# Substitutions in a minibinder against a Yae1 N-terminal domain-containing protein

The target is the essential protein Yae1 N-terminal domain-containing protein from Eubacteriales, possibly just one domain of it.

Target sequence: MKETVDAFEDFSLDDEERYRAFRREMAIMDRKAEMKDAYEEGMEQGIEQGLEQGIEQGLKQGIEQGKQELVLNMLRTGISIEEIASMTNIPADLIGEWGNRRSQ

Starting binder sequence: SEKEELLENLVEGFLSYVPDESDKEEVREYYEELKKHPDSPEVKRQFIAVIARIAIQLNNPNALKYASEIVEPLSR

Structure prediction before any mutation:
């Protein structure tokens, strides 16, 4: 009889606080796991997107630079802007713009 | 000569980026004409035209680089 009453009283206050602390710790661990998973997934997607965009942008820049170098060398051979436009399908205005950048 | 060797090496490098055998053969035909008439401005211009056209169609930065290097020594 004494045993039962003492055990019940101890359970009522300390156990409730321990249970709340346990619940709070479980919620923190769940949030940490969710945040870790989201961070890892977000970083992996960001690296993949950044690499994909960087390759695409580097290809575009390399193609543009290659066309400019080719056109500038064609101009140096004495081929007119109009002839270069006919050979390459590059607009004559753009060829002229590229040639003027060299005259700086 | 050293100039002819350089140009031939550049043309072979350019052709390595050309997947279409018909385009390769067209470049080789114009290159053979250039070798027969190296001082002809018209033959030179026609060779430059075929190189530029194919390089632009390929839309490849390495092919465009080779095309630019081929045209550079033909500047006369």
């Amino acid at each position: 009889m004494k045993e039962t009453v003492d055990a019940f009283e101890d359970f009522s206050l300390d156990d409730e606080e321990r249970y709340r602390a346990f619940r709070r710790e479980m919620a923190i661990m769940d949030r940490k796991a969710e945040m870790k998973d989201a961070y890892e997934e977000g970083m992996e997607q960001g690296i993949e997107q950044g690499l994909e965009q960087g390759i695409e942008q580097g290809l575009k820049q390399g193609i543009e630079q290659g066309k400019q170098e080719l056109v500038l060398n064609m101009l140096r051979t004495g081929i007119s802007i109009e002839e270069i436009a006919s050979m390459t399908n590059i607009p004559a205005d753009l060829i002229g713009e590229w040639g003027n950048r060299r005259s700086q | 000569s050293e100039k002819e060797e350089l140009l031939e090496n550049l043309v072979e490098g350019f052709l390595s980026y050309v997947p279409d055998e018909s385009d390769k053969e067209e470049v080789r035909e114009y290159y053979e004409e250039l070798k027969k008439h190296p001082d002809s401005p018209e033959v030179k211009r026609q060779f430059i035209a075929v190189i530029a056209r194919i390089a632009i169609q390929l839309n490849n930065p390495n092919a465009l680089k080779y095309a630019s290097e081929i045209v550079e020594p033909l500047s006369r």

Every structure and binding outcome here comes from prediction, and nothing has been measured.

## R45K + S75A

Against the target, the R45K + S75A variant is predicted to perform better than the starting sequence. On binder helix 3, R45 forms a salt bridge with target E83, whereas K45 packs against target I79. On helix 4, S75 lies against target R76 and T77, and the alanine keeps only T77. Lysine's aliphatic stem and alanine's methyl group may suit this partly nonpolar patch, but neither substitution can be credited alone. Both carry forward into the parent sequence.

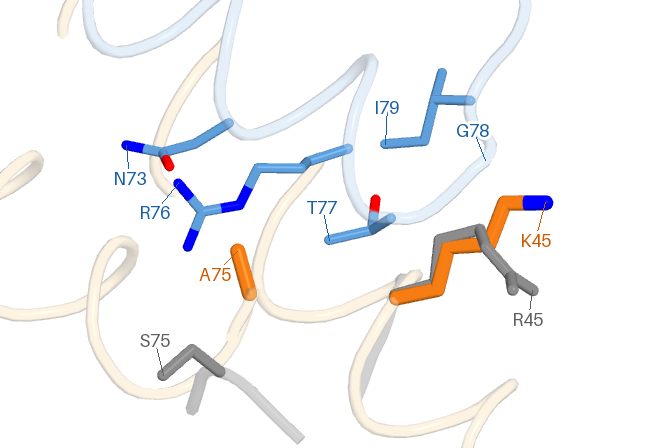
R45K + S75A near target R76, T77 and I79, with the old binder laid onto the new pose, old side chains in gray, new ones in orange and target residues in blue. Only one of the repeated predictions is pictured each time, with dashes for its possible hydrogen bonds; the text follows the consensus of the predictions, so the two can differ.

## S68G

The S68G variant is predicted to bind about as well as the parent sequence. In this comparison S68, on binder helix 4, only grazes target E69 and L70. Glycine still brushes L70, while binder I48 loses its packing with target T77. A serine so lightly engaged may have little to give up. The parent sequence keeps S68.

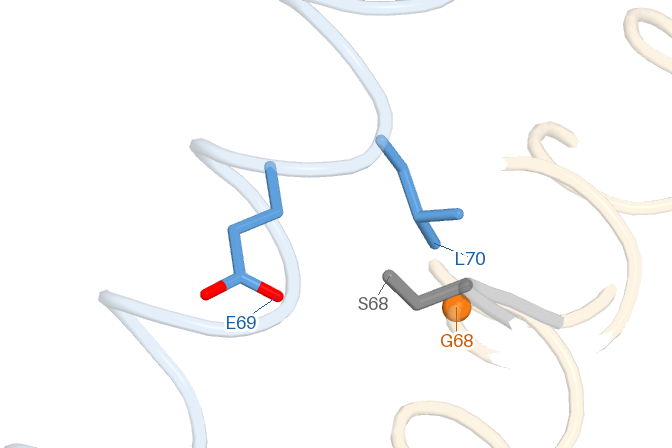
S68G beside target E69 and L70.

## E2K + K45Q

With E2K + K45Q in place, predicted binding is weaker than for the parent sequence. E2, on binder helix 1, loses a faint contact with target L13 on becoming lysine. Q45 keeps target I79, adds M87 and hydrogen-bonds to E83, and binder S68 gains a hydrogen bond to the backbone of target E69. These additions do not explain the loss. Removing a positive charge near E83 might, though the charge reversal at position 2 could also matter. Neither is kept.

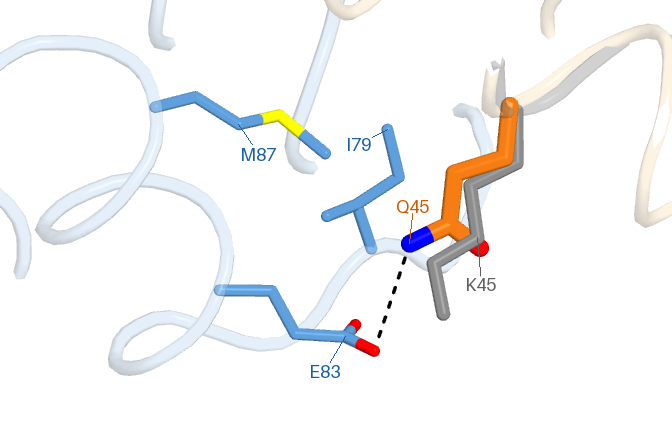
K45Q with target I79, E83 and M87, the old binder laid onto the new pose.

## I48T + R53Y

The prediction for I48T + R53Y, both on binder helix 3, is a loss in affinity. T48 contacts target M74 and T77 as isoleucine does, and Y53 packs against target M87, which arginine only skims. The pose shifts, bringing binder K45 against target T77 and G78 and taking binder V71 off target L70. A smaller, more polar threonine may cover M74 less well, although the tyrosine could also be responsible. The pair is dropped.

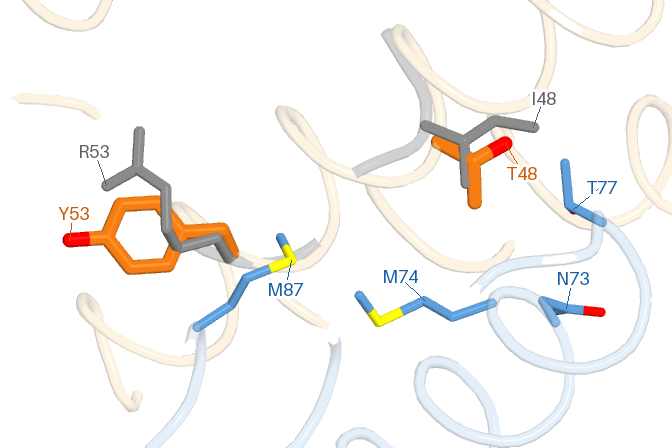
I48T + R53Y with target M74, T77 and M87.

## L64Q + Y66L

L64Q + Y66L, on binder helix 4, leaves predicted binding essentially as it is. L64 rests on target I63, G66 and K67, while glutamine rests on G66 and L70. Y66 reaches target F22 and M26, away from the main site, and leucine has no persistent contact. The pose moves and binder V71 leaves target L70. The F22 and M26 contacts look dispensable here, unless the two substitutions offset each other. The parent sequence stands.

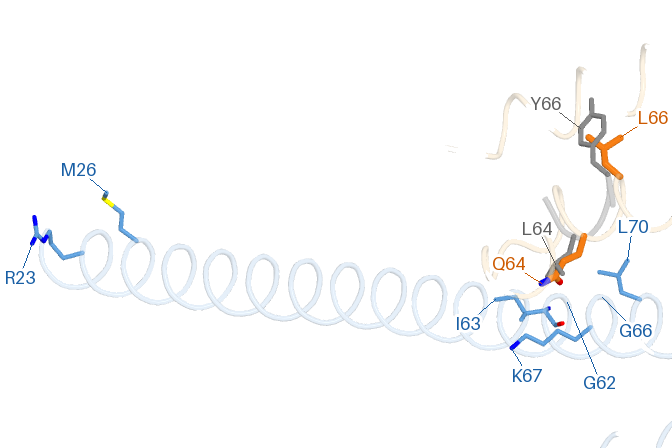
L64Q + Y66L with target M26, I63, G66, K67 and L70.

## E69R

With E69R present, the binder's hold on the target is expected to loosen. Binder E69, on helix 4, packs against target F22. Arginine makes no lasting contact, and the pose shifts. Since the preceding design loses an F22 contact without evident cost, the charge reversal may matter more than the packing, but no charged partner appears to confirm this. E69 stays.

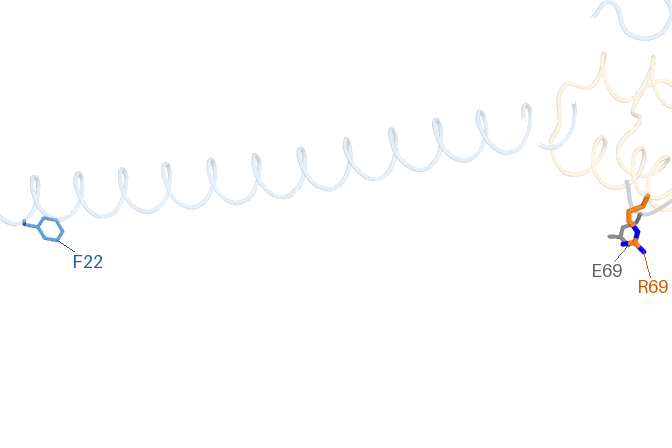
Binder substitution E69R near target F22.

## E4T + R53K

The E4T + R53K variant is predicted to perform worse than the parent sequence. Position 4, on binder helix 1, has no stable target contact with either residue. On helix 3, K53 packs against target M87, where arginine makes only glancing contact. The contacts do not account for the result. Both tyrosine and lysine at 53 lean further onto M87 in designs that fare worse, but each has a companion substitution. The pair is discarded.

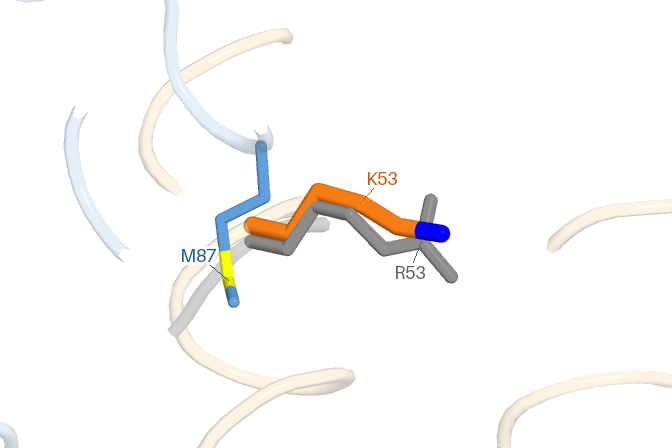
R53K beside target M87.

## L7H + A67Y

The L7H + A67Y variant is predicted to bind far worse than the parent sequence. L7, on binder helix 1, has no regular target contact, while A67, on helix 4, sits against target L70. The variant yields no reliable pose, so its contacts cannot be read. A tyrosine ring may not fit where a methyl group meets L70, or histidine may disturb the binder's own fold. Neither is retained.

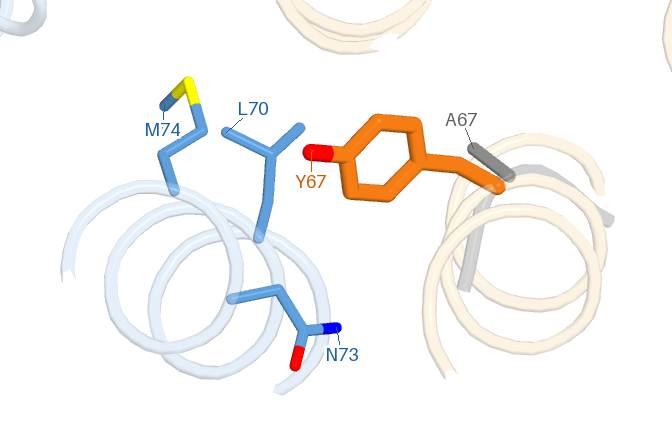
A67Y with target L70, N73 and M74.

## L74K

With L74K in place, modelled binding is about the same as for the parent sequence. Neither leucine nor lysine at this helix 4 position contacts the target consistently, which may be why a charge is tolerated. The pose shifts and binder I48 slips off target T77 without apparent cost. The parent sequence keeps L74.

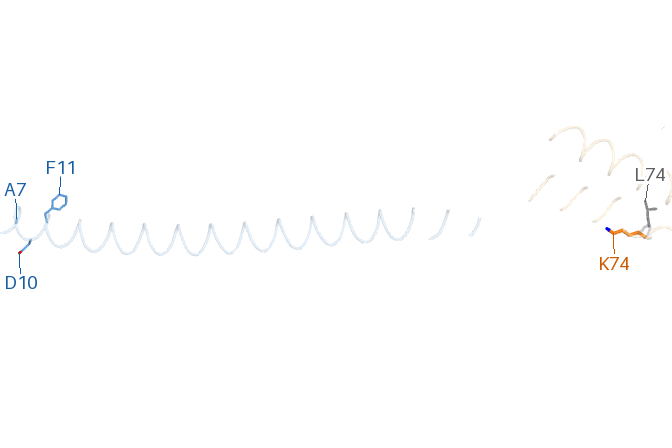
L74K with target A7, D10 and F11.

## A55I + Y66N

For A55I + Y66N, the prediction is a large loss in affinity. Position 55, on binder helix 3, only brushes target L70 with either side chain. N66 gives up the tyrosine's contacts with target F22 and M26, the pose shifts, and binder A67 comes off target L70.

The earlier design containing Y66L loses the same tyrosine contacts yet holds level, so their loss alone is an unlikely explanation. Isoleucine may crowd the binder's helices, or asparagine, a poor helix former, may unsettle helix 4. Both are dropped.

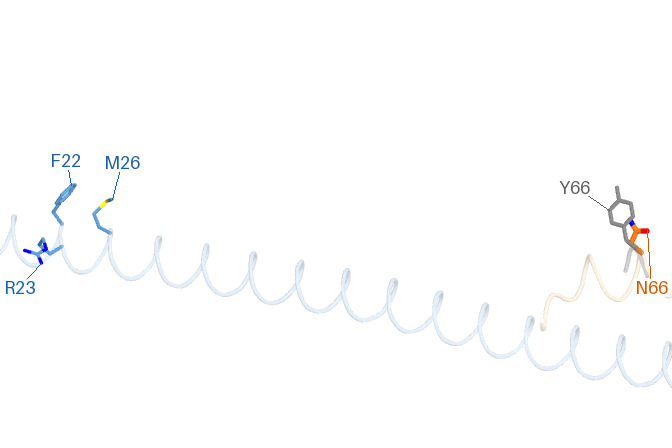
Y66N near target F22, R23 and M26.

## I56M

I56M in the binder strengthens predicted binding. I56, on helix 3, packs against target K67 and T88. Methionine keeps both and also reaches target I90, with a shift in pose. Its longer, flexible side chain plausibly extends to a nonpolar surface that branched isoleucine cannot reach. As the only substitution in this design, I56M earns the credit, and it joins R45K + S75A in the parent sequence.

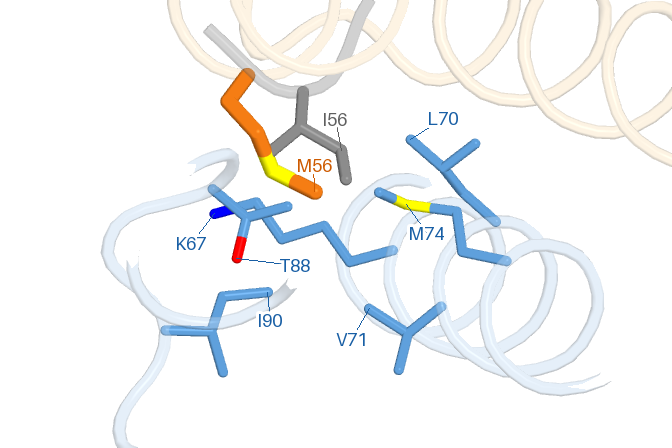
I56M among target K67, L70, M74, T88 and I90.

## N59D + E72G

With N59D + E72G present, the binder's hold is expected to loosen greatly. N59, in the loop between binder helices 3 and 4, packs against target I63 and hydrogen-bonds to target K67. Aspartate loses that bond and scarcely meets I63, despite a charge that might seem to suit lysine. On helix 4, glycine reduces E72's packing with target N73 to a trace and may weaken the helix. The pose shifts, and binder M56 picks up target L70. Either weakened site could drive the loss, and neither substitution is kept.

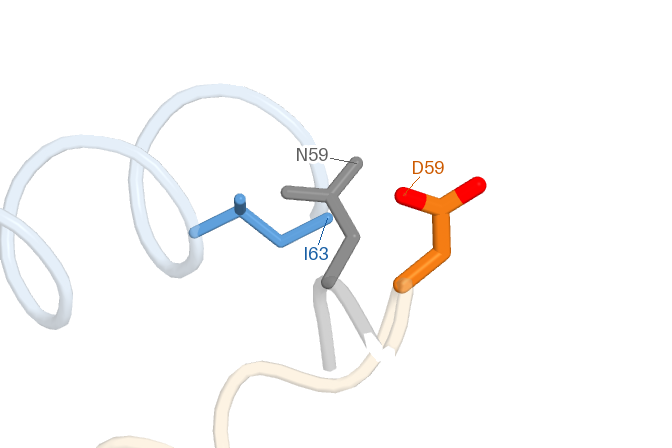
N59D beside target I63, with the old binder laid onto the new pose.

## L58E

The L58E variant is predicted to perform on par with the parent sequence. Position 58, at the end of binder helix 3, has no sustained target contact as leucine or glutamate. The new charge presumably stays clear of the interface. L58 remains.

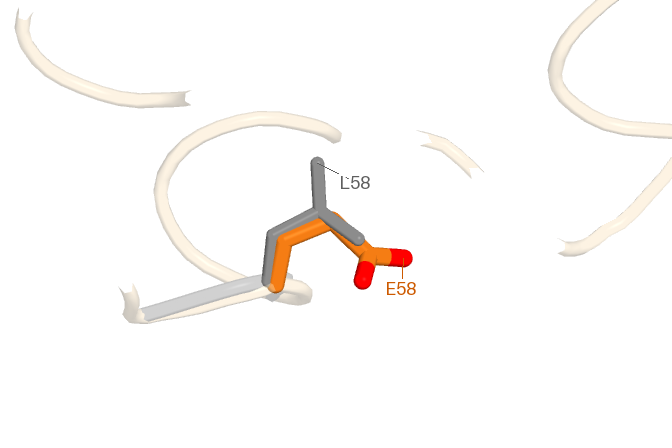
L58E, with no target residue close enough to draw.

## R76Q

The R76Q variant is predicted to bind about as well as the parent sequence. This is the binder's C-terminal residue, outside helix 4, and neither side chain settles against the target. Its positive charge appears to contribute little. The substitution is not carried forward.

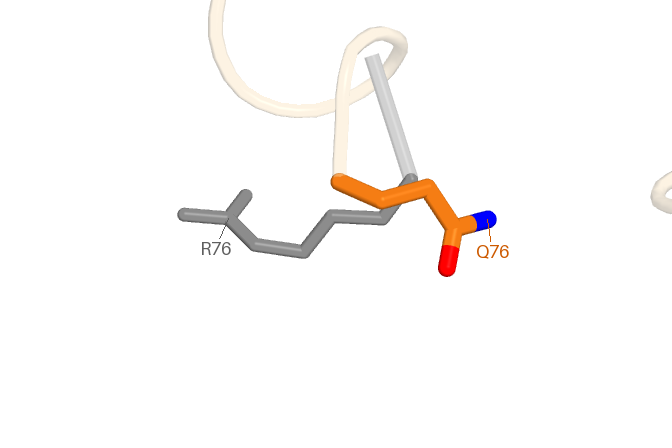
Binder substitution R76Q, with no target residue within drawing range.

## P41R

With P41R in place, computed binding is about the same as for the parent sequence. P41 lies at the start of binder helix 3 without a persistent target contact. Arginine offers length and charge but finds no regular partner either, so the parent sequence keeps proline.

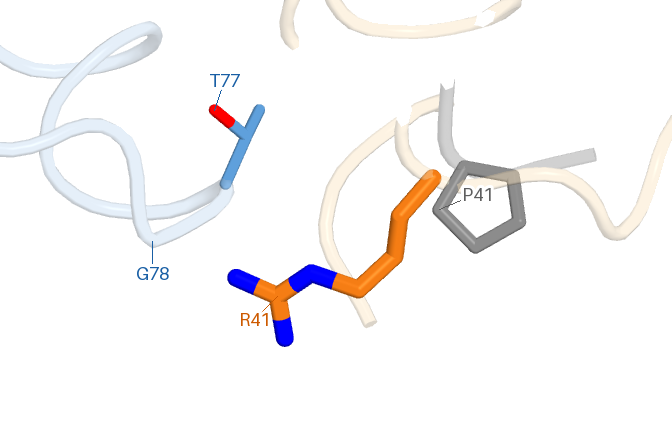
P41R near target T77 and G78.

## S68G on the M56 background

On the current parent sequence, S68G is a predicted loss in affinity. Here binder S68 packs against target E69 and L70 and hydrogen-bonds to target N73 through both its backbone and its side chain. Glycine retains only the backbone bond. The same substitution is neutral in the earlier comparison, where serine merely grazes the target, so its value seems to depend on how closely helix 4 is seated. S68 stays.

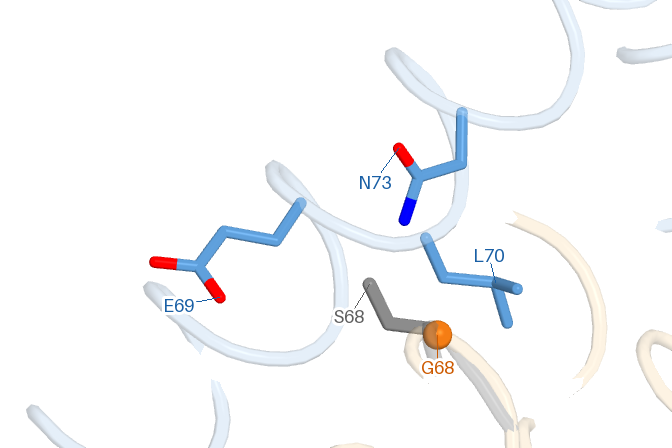
S68G with target E69, L70 and N73.

## S22D + A49G

S22D + A49G leaves predicted binding roughly unchanged. Position 22, on binder helix 2, has no lasting target contact before or after. On helix 3, A49 packs against target M87, and glycine keeps only a faint touch. That methyl contact seems to be worth little, unless the aspartate compensates. Neither substitution is adopted.

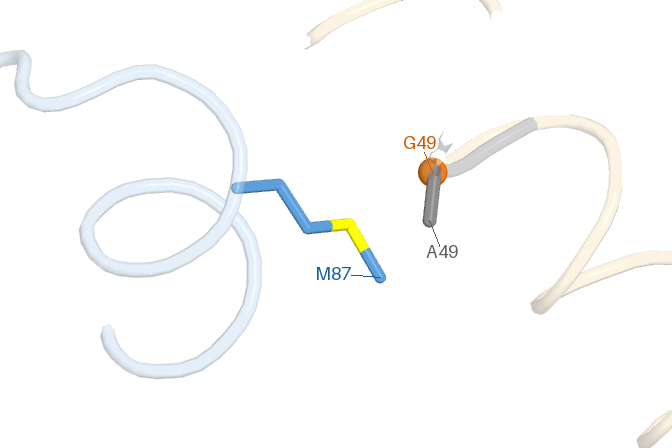
A49G beside target M87.

## N62A

With N62A present, the binder's grip is expected to hold steady. Although it neighbors the contacting residue P61 on binder helix 4, position 62 does not engage the target with either side chain. Its amide appears unnecessary for the interface, and the parent sequence stands.

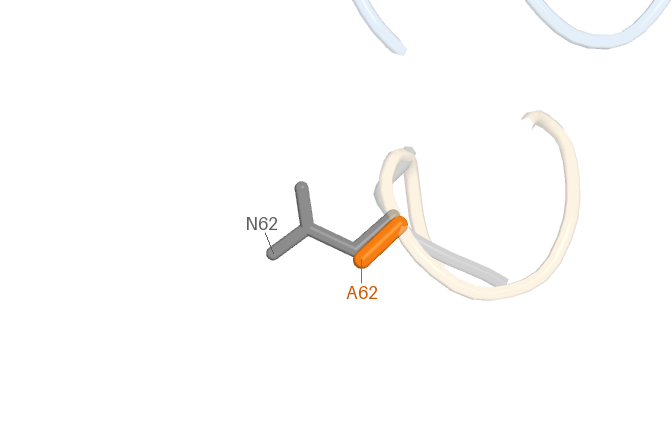
N62A, with no target residue near enough to show.

## The final sequence and what the predictions favor

The best design overall is R45K + I56M + S75A. It is predicted to bind far better than the starting sequence, with a confidently modelled interface.

Final binder sequence: SEKEELLENLVEGFLSYVPDESDKEEVREYYEELKKHPDSPEVKKQFIAVIARIAMQLNNPNALKYASEIVEPLAR

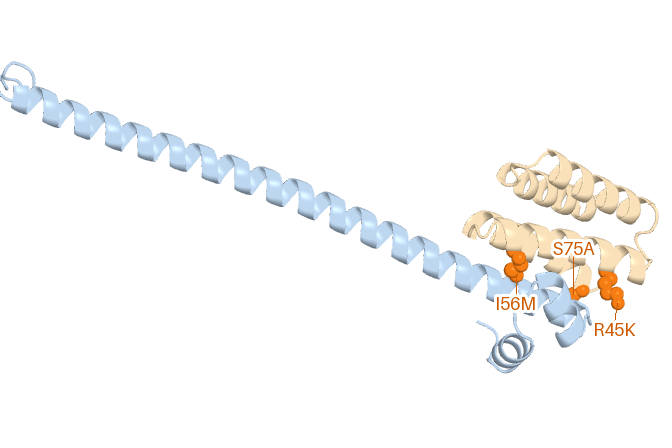
The whole final complex, with the target in pale blue, the binder in pale orange and the side chains that differ from the start as orange spheres.

The predictions favor a largely nonpolar face on binder helices 3 and 4. Binder A67 and V71 meet target L70, while I48, A52 and V71 cover target M74. Binder P61 lies against target L59, G62 and I63, with L64 alongside on I63, G66 and K67. A52, P61 and V71 are never varied, so their role rests on the modelled contacts alone. The clearest preference is for a long, flexible hydrophobic side chain at binder position 56, where methionine spans target K67, T88 and I90.

Polar contacts border this face. The predictions favor serine at binder position 68 for its hydrogen bond to target N73, and support keeping N59 against target K67 and E72 against target N73. Lysine at 45 and alanine at 75 are favored as a pair. In the final model, K45 packs against target I79 and M87 and does form a salt bridge with E83, while A75 contacts both target R76 and T77.

Among single substitutions, the predictions argue against E69R and, once M56 is present, S68G. The largest predicted losses come from L7H + A67Y, A55I + Y66N and N59D + E72G, which counsels caution with added bulk facing target L70 and with stripping the polar border. I48T, K45Q and replacements of R53 also appear only in designs that fare worse, though none is isolated. Binder positions 41, 58, 62, 74 and 76 tolerate the substitutions tried but offer no predicted gain from them.